Binder design against the antibiotic biosynthesis monooxygenase from Streptomyces

Target sequence: MSDQRIAPDEAPDNAPDEAPDNAPDNAPDNAPDNAPDNAPDDVSAVAPVPAHEPPYYAVVFTSTRTEDQSGYGETADRLEELVKGVPGFLGMDQARTPGGMAITVGYFRDAEAIEAWRGDVEHRAAQKRGRAEWYESYTLHIAKVERSHGFVRGEGEA

Starting binder, a 91-residue minibinder: SLVNEVYPLSAAILGYNEDGELEVVVAFQNKKDITDYYFVDVNYDPDEKDIEIVDVESSKDDDTKEEAFEFAYDNFDDILDVVKEVYKEAQ

In silico complex, binder last:
Amino acid sequence: MSDQRIAPDEAPDNAPDEAPDNAPDNAPDNAPDNAPDNAPDDVSAVAPVPAHEPPYYAVVFTSTRTEDQSGYGETADRLEELVKGVPGFLGMDQARTPGGMAITVGYFRDAEAIEAWRGDVEHRAAQKRGRAEWYESYTLHIAKVERSHGFVRGEGEA
Amino acid sequence: SLVNEVYPLSAAILGYNEDGELEVVVAFQNKKDITDYYFVDVNYDPDEKDIEIVDVESSKDDDTKEEAFEFAYDNFDDILDVVKEVYKEAQ
Repeated sequence: MSDQRIAPDEAPDNAPDEAPDNAPDNAPDNAPDNAPDNAPDDVSAVAPVPAHEPPYYAVVFTSTRTEDQSGYGETADRLEELVKGVPGFLGMDQARTPGGMAITVGYFRDAEAIEAWRGDVEHRAAQKRGRAEWYESYTLHIAKVERSHGFVRGEGEA
Repeated sequence: SLVNEVYPLSAAILGYNEDGELEVVVAFQNKKDITDYYFVDVNYDPDEKDIEIVDVESSKDDDTKEEAFEFAYDNFDDILDVVKEVYKEAQ
């Protein structure tokens, strides 16, 4: 199910899922924003990050947005391009709700990969801009994945 | 310079402030230890071709803010050079 599914006849709000999510962190702490949140409106190509062999890390960035999202999409596209070049980046999952909550989960092989991404200057600049312009609130959680598995409907049934 | 041998510099543009100055972040990242870095926030005046250092963040837990600023000022010319370069490329 895409994050766009709304129950029939409930009043869907007019806040579509286009709000990208890029949380800068300008405080000296270890809460990096690692994943862009610029999912395309066409969700037909969306798939979750495959299960990888543990251990690895999930960086969970959850945010609410300001009214002004100017420039967010271009920035998120650029960050997505950059993070793919980080050794140890495993992929990301993104979801948005109508009414403004967004979740981005970036997956990384190890802490070194997370730190390499955290040290990227364009990522840092985007974090600062996001704190100034795009986010009302956010949290970041860095979690170690101890177990994982996946399912794809129809795989292995042919 | 010698700082580039240890901390290769890179820079990214945030945008323009209301005074028409370019807001830029400059990163020094130790090429032998990716957890060792400084971020320097600067405002660049393209008319005067000069920078103001607004803030400095050190990755080191035991650096004071004063020590972080001292690092940036010790490397002021390198910061100015990279900021001029990214400004030129953005034109």

All structures and outcomes here are computed predictions, and none is a measurement of binding.

The first variant, F39Y+E57D, comes out far behind the starting design in the prediction. In that design, the binder's Phe39, on strand 3, lies against the target's Gly119 and Arg124, while Glu57, on strand 4, forms a salt bridge with the same arginine. The variant cannot be placed reliably on the target. Aspartate may be too short to reach Arg124, or the added hydroxyl may fit poorly, but the two effects cannot be separated.

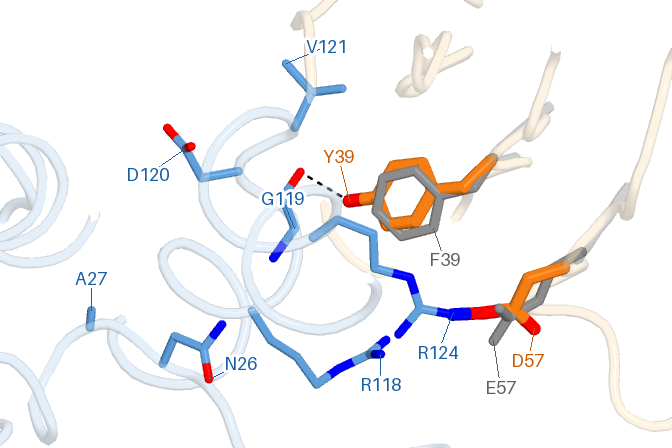
F39Y+E57D near target Arg118, Gly119 and Arg124, with old side chains gray, new ones orange and target residues blue. Each close-up shows one of several predicted models, with close polar atoms joined by dashes; some don't hold up in repeat predictions, and the text doesn't count them.

V3S+V6N+Q29T+K32D gives a predicted gain and becomes the running best. Of the replaced residues, only Gln29 on strand 2 reaches the target, grazing Glu115, Ala116 and Gly119, and none of the new ones makes a lasting contact. The binder shifts, bringing its Thr35 against target Glu112 and Ala116, while its Tyr37 loses a hydrogen bond to target Arg118. The benefit may come from this reseating, though no single change can be credited.

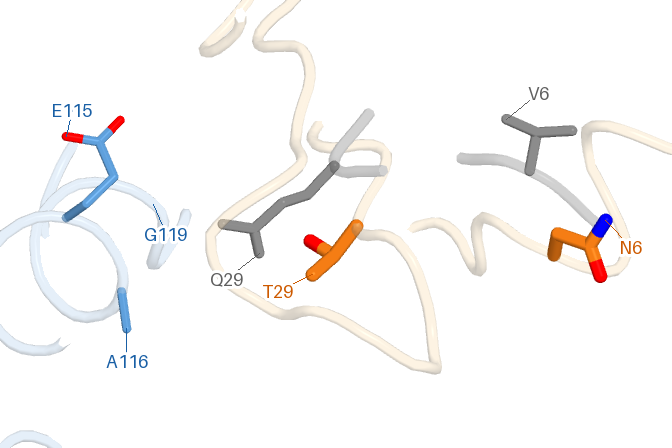
Q29T and V6N, with target Glu115, Ala116 and Gly119.

With L14Y, computed binding goes up, and the change is carried forward. On binder strand 1, tyrosine lies against target Ala125 and Lys128, just as leucine did. Its ring plausibly offers a broader surface to the alanine and the lysine's hydrocarbon stem, with a hydroxyl that tolerates solvent. Elsewhere, the binder's Tyr37 regains its hydrogen bond to target Arg118.

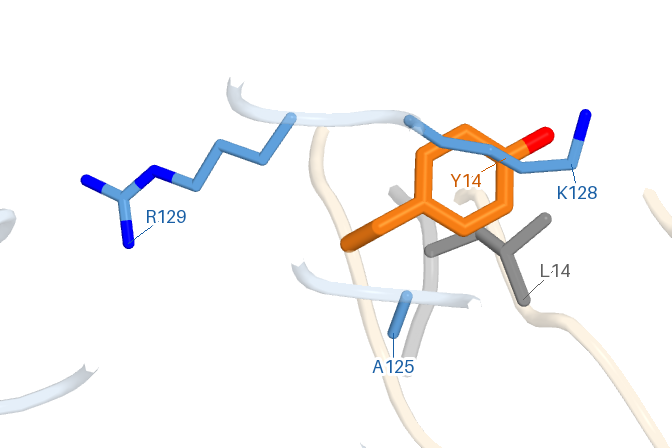
L14Y beside target Ala125, Lys128 and Arg129.

T35K is predicted to bind far more weakly than the running best. Threonine in this binder loop rests against target Glu112 and Glu115, which might seem to invite a positive charge. Lysine touches both but forms no salt bridge, the binder moves, and its Tyr37 no longer lies against Glu115. A compact side chain seems to suit this spot better than a long, flexible one.

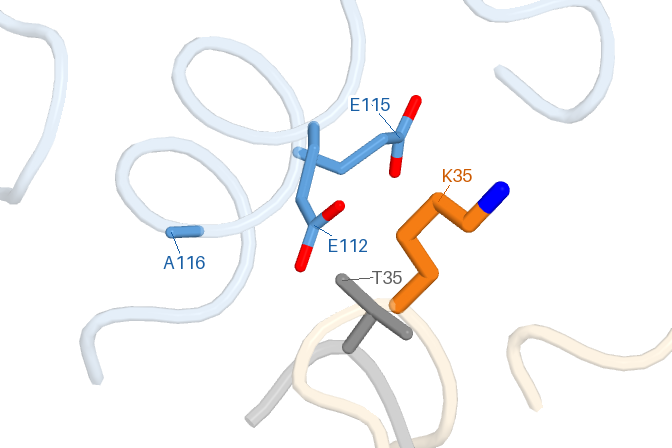
T35K beside target Glu112, Glu115 and Ala116.

V26D+A27P+F39L+E57A brings a large predicted loss, with no dependable binding position. The binder's Ala27 sat against target Val121, which Val26 only brushed, and proline at 27 removes a backbone NH that strands use for pairing. Leucine replaces the ring that covered target Gly119, Asp120 and Arg124. Alanine cannot keep Glu57's salt bridges to target Arg118 and Arg124 or its hydrogen bond to target Asn26. Both the sheet and its contacts may suffer.

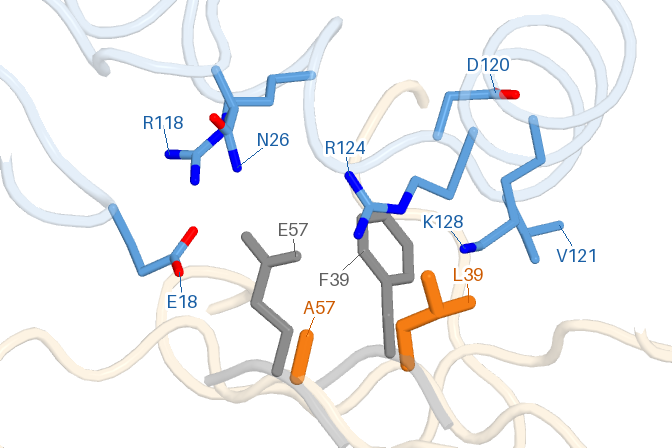
F39L and E57A overlaid on the earlier pose, near target Arg118, Asp120 and Arg124.

K49E leaves computed binding about level and is not kept. Neither lysine nor glutamate at this position on binder strand 4 has a lasting target contact, which probably explains why reversing the charge matters so little, even though the binder shifts.

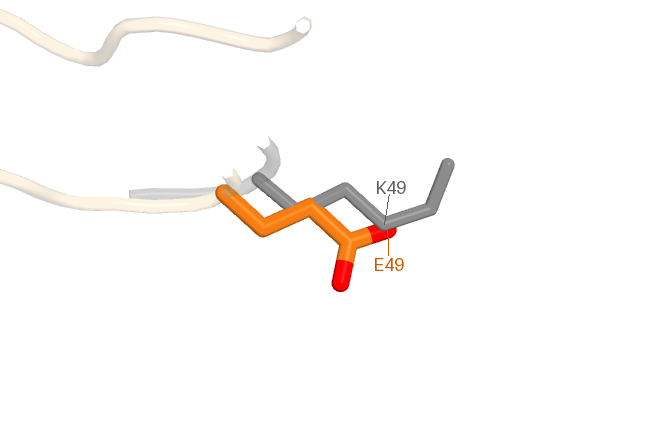
K49E, with no target residue close enough to draw.

For Y37S+E57Q, computed binding goes down sharply. Tyr37, on binder strand 3, hydrogen-bonded to target Glu115 and Arg118 and lay against Glu115 and Gly119, whereas serine reaches none of them. Gln57 hydrogen-bonds to target Arg124 but lacks the charge for salt bridges. The binder slides, its Ile34 taking over from Thr35 against target Glu112 and Glu115. These substitute contacts apparently cannot make up for losing the ring and the charge together.

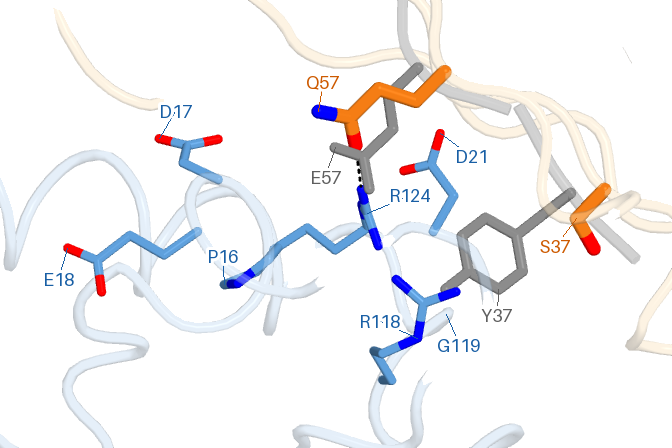
E57Q and Y37S, with target Arg118, Gly119 and Arg124.

Y37H+E57R+S58D+D61P falls far behind in the prediction, and its placement on the target is uncertain. Histidine is shorter than Tyr37 and may not reach target Glu115 and Arg118 in the same way. Arginine at binder position 57 puts a positive charge where glutamate paired with target Arg118 and Arg124, so repulsion is a likely contributor. The binder's Ser58 and Asp61 had no lasting target contacts to lose.

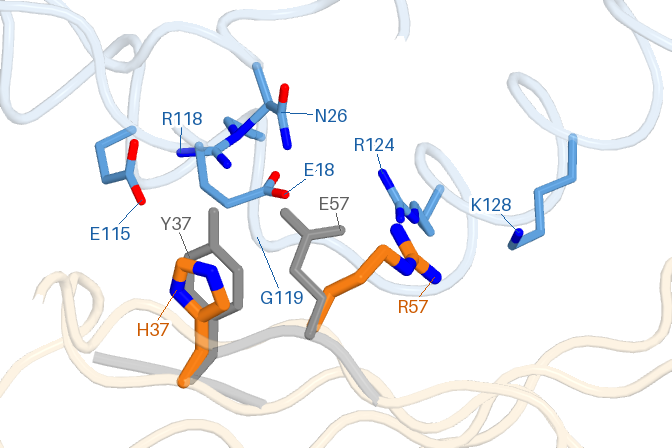
E57R and Y37H overlaid on the earlier pose, near target Glu115, Arg118 and Arg124.

V25W+F39L+D41Y+S59M produces a large predicted loss and no trustworthy complex. Val25, on binder strand 2, fitted against target Val121, Arg124 and Ala125, where tryptophan may be too bulky. The variant also gives up the Phe39 ring and the charge with which the binder's Asp41 formed a salt bridge to target Lys128. The binder's Ser59 only skimmed target Glu115. Any of several changes could be responsible.

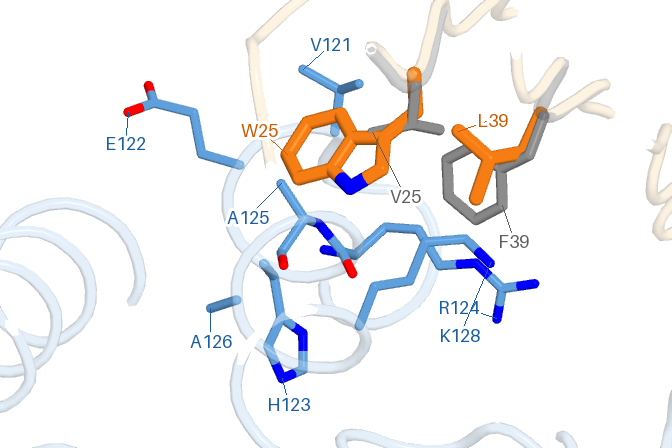
V25W and F39L overlaid on the earlier pose, near target Val121, Arg124 and Ala125.

P8N+E21L is predicted to bind more tightly and becomes the running best. Neither position, on binder strands 1 and 2, holds a target contact before or after, but the binder's Ser10 now settles against target Val121. Replacing the nearby proline may let strand 1 lie closer to the target. That is an inference, since neither change is tested alone.

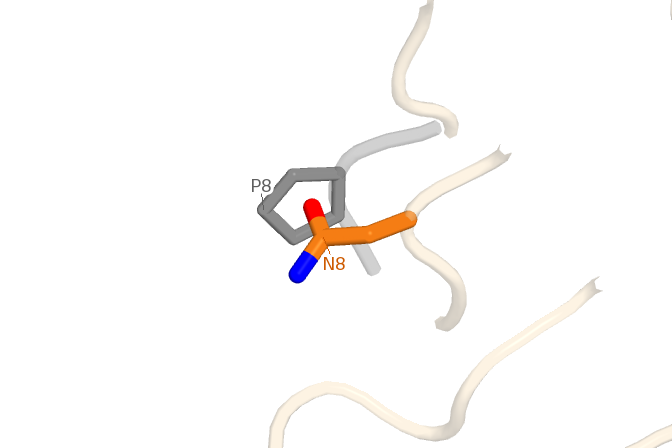
P8N, with no target residue within drawing distance.

N75Q+V86T makes no real difference to predicted binding and is set aside. Both positions belong to the binder's helix, and neither the old nor the new side chains engage the target. The binder shifts without evident benefit.

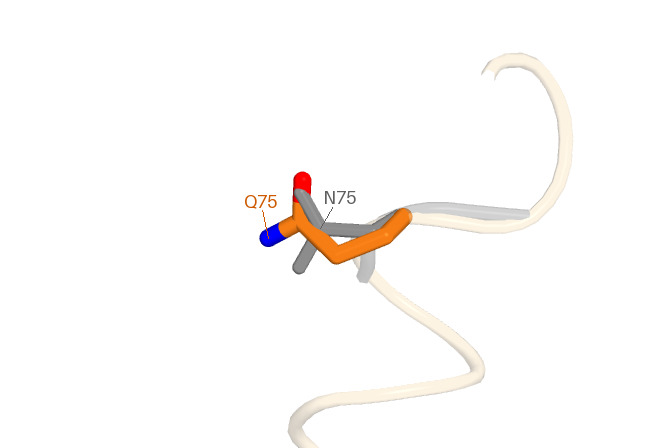
N75Q, with the old binder laid onto the new pose and no target residue near enough to draw.

N75Q alone also comes out about even in the prediction and is not adopted. The helix position still makes no lasting target contact. The binder's Glu57 loses its salt bridge to target Arg118, suggesting that this particular pairing can lapse at little cost.

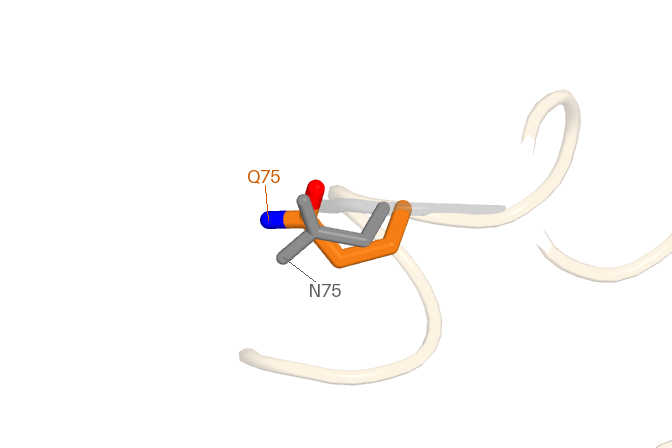
N75Q, with no target residue close enough to show.

With A12V+V25W+A27M+Y37N, computed binding drops steeply and no reliable arrangement emerges. The binder's Ala12, Val25 and Ala27 all touch target Val121, with Ala12 also meeting Glu122. Enlarging them together probably crowds the valine and holds the sheet away from the target helix. Asparagine also removes the Tyr37 ring and its reach to target Glu115 and Arg118, so crowding need not be the whole explanation.

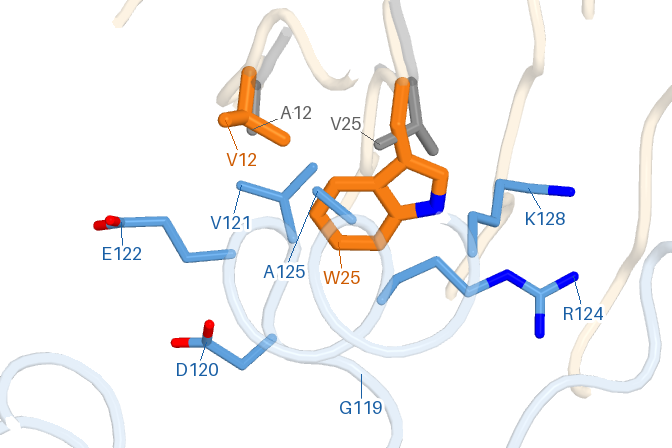
V25W and A12V overlaid on the earlier pose, around target Val121, Glu122 and Ala125.

S1G+N75Q is neutral in the prediction, and the running best stands. The binder's N-terminal residue and the helix position have no lasting contact with the target in either form, consistent with the lack of effect.

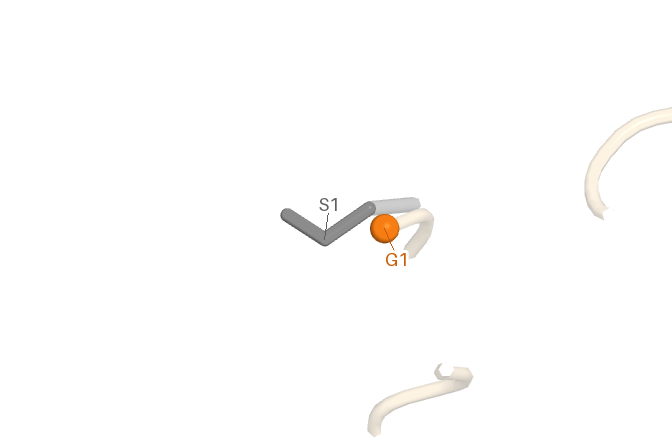
S1G, with no target residue near enough to draw.

F39Q+D61P+D63V+V86T comes out behind in the prediction. Only position 39 contacts the target. There, glutamine hydrogen-bonds to the backbone of target Arg118 and Gly119 and also to Arg124, but gives up the ring's close fit over Gly119 and Asp120. The binder's Tyr37 no longer lies against Arg118, and Glu57 loses its salt bridge to that residue. The new hydrogen bonds may be a poor trade for a flat nonpolar surface, although the loop and helix changes could contribute.

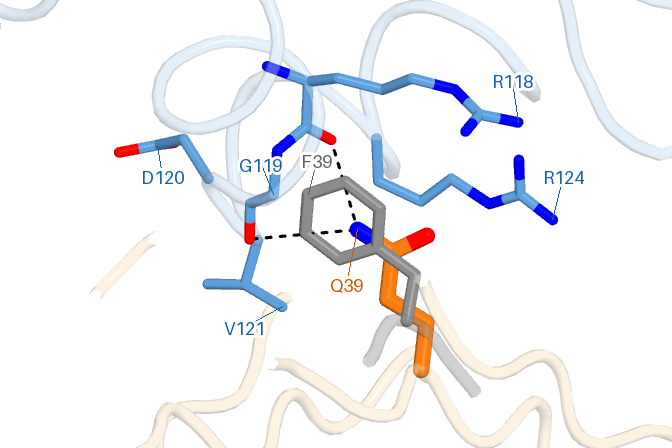
F39Q beside target Arg118, Gly119, Asp120 and Arg124.

A12E+I13Y+F39Y+S59T is predicted to bind much more weakly. The binder's Glu12 keeps alanine's contacts and adds target Ala125, but brings a negative charge close to target Glu122. Tyr39 hydrogen-bonds to the backbone of target Arg118 while losing contact with Asp120, and binder positions 13 and 59 stay marginal. The binder shifts and its Glu57 parts from Arg118. Repulsion at position 12 is a plausible cause, though both variants containing Tyr39 fare badly.

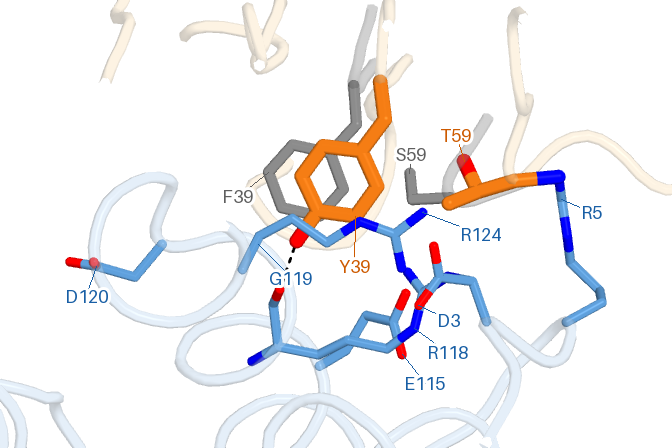
F39Y and S59T, with target Glu115, Arg118, Gly119 and Arg124.

Y14K+A27K+I34V+E57I gives a large predicted loss. The original binder residues all engaged the target: Tyr14 at Ala125 and Lys128, Ala27 at Val121, Ile34 at Ala116, and Glu57 at Arg118 and Arg124. None of the replacements holds a contact, and the binder adopts a different position. Adding lysines and removing an acid probably suits this arginine- and lysine-bearing surface poorly.

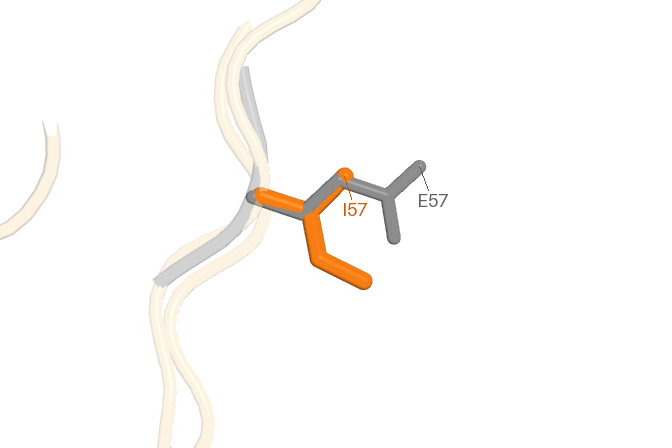
E57I, with the old binder laid onto the new pose and no target residue close enough to draw.

A12N+D41N+E57K+S59A lands far behind in the prediction, without a credible placement on the target. Neutralizing the binder's Asp41 removes the charge that paired with target Lys128, while lysine at 57 would be expected to repel target Arg118 and Arg124. Asparagine at 12 adds polar bulk beside target Val121, and the binder's Ser59 had little contact to lose. The mismatch in charge is a likely, though unisolated, cause.

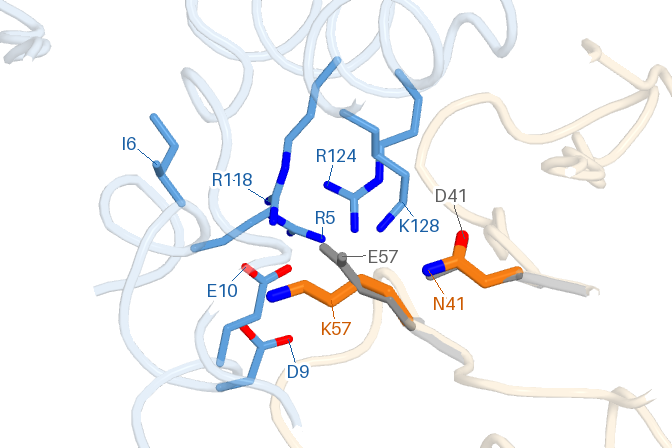
E57K and D41N overlaid on the earlier pose, near target Arg118, Arg124 and Lys128.

The best design overall combines V3S+V6N+Q29T+K32D, L14Y and P8N+E21L. It comes out far ahead of the starting binder in the prediction, with a confidently modelled interface.

Final sequence: SLSNENYNLSAAIYGYNEDGLLEVVVAFTNKDDITDYYFVDVNYDPDEKDIEIVDVESSKDDDTKEEAFEFAYDNFDDILDVVKEVYKEAQ

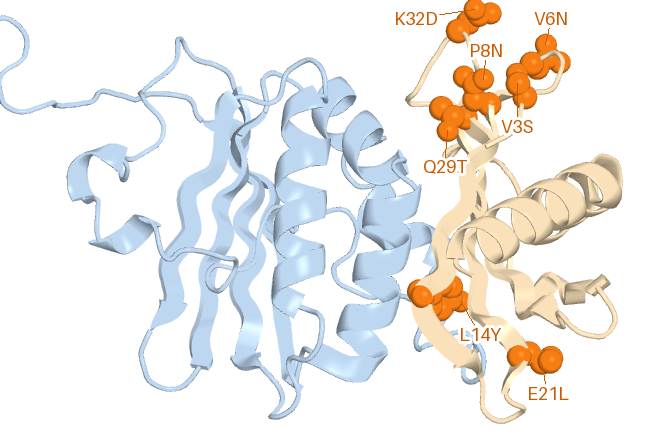
The whole final complex, with the target pale blue, the binder pale orange and side chains that differ from the start as orange spheres.

Against this target, the predictions favor a sheet laid across the mostly helical stretch from Glu112 to Arg129. Target Val121 sits among small binder side chains, Ser10, Ala12, Val25 and Ala27. Aromatic rings flank them: the binder's Tyr14 covers target Ala125 and Lys128, Phe39 covers Gly119, Asp120 and Arg124, and Tyr37 hydrogen-bonds to Glu115 and Arg118. In the binder's loop, Ile34 rests on target Ala116 and a compact Thr35 meets Glu112 and Glu115. Acids complete the interface, with the binder's Asp41 facing target Lys128 and Glu57 facing Arg124 and, less consistently, Arg118.

The predictions disfavor lysine at binder position 35, bulk around target Val121, an acid beside target Glu122, and replacing the binder's Tyr37, Phe39, Asp41 or Glu57. Among the interface positions, only the preferences for tyrosine over leucine at 14 and threonine over lysine at 35 rest on single changes, and the others are inferred from combinations. Further predicted gains come from changes with little or no direct contact that appear to adjust how the sheet sits, while the changes confined to the binder's helix make no appreciable difference.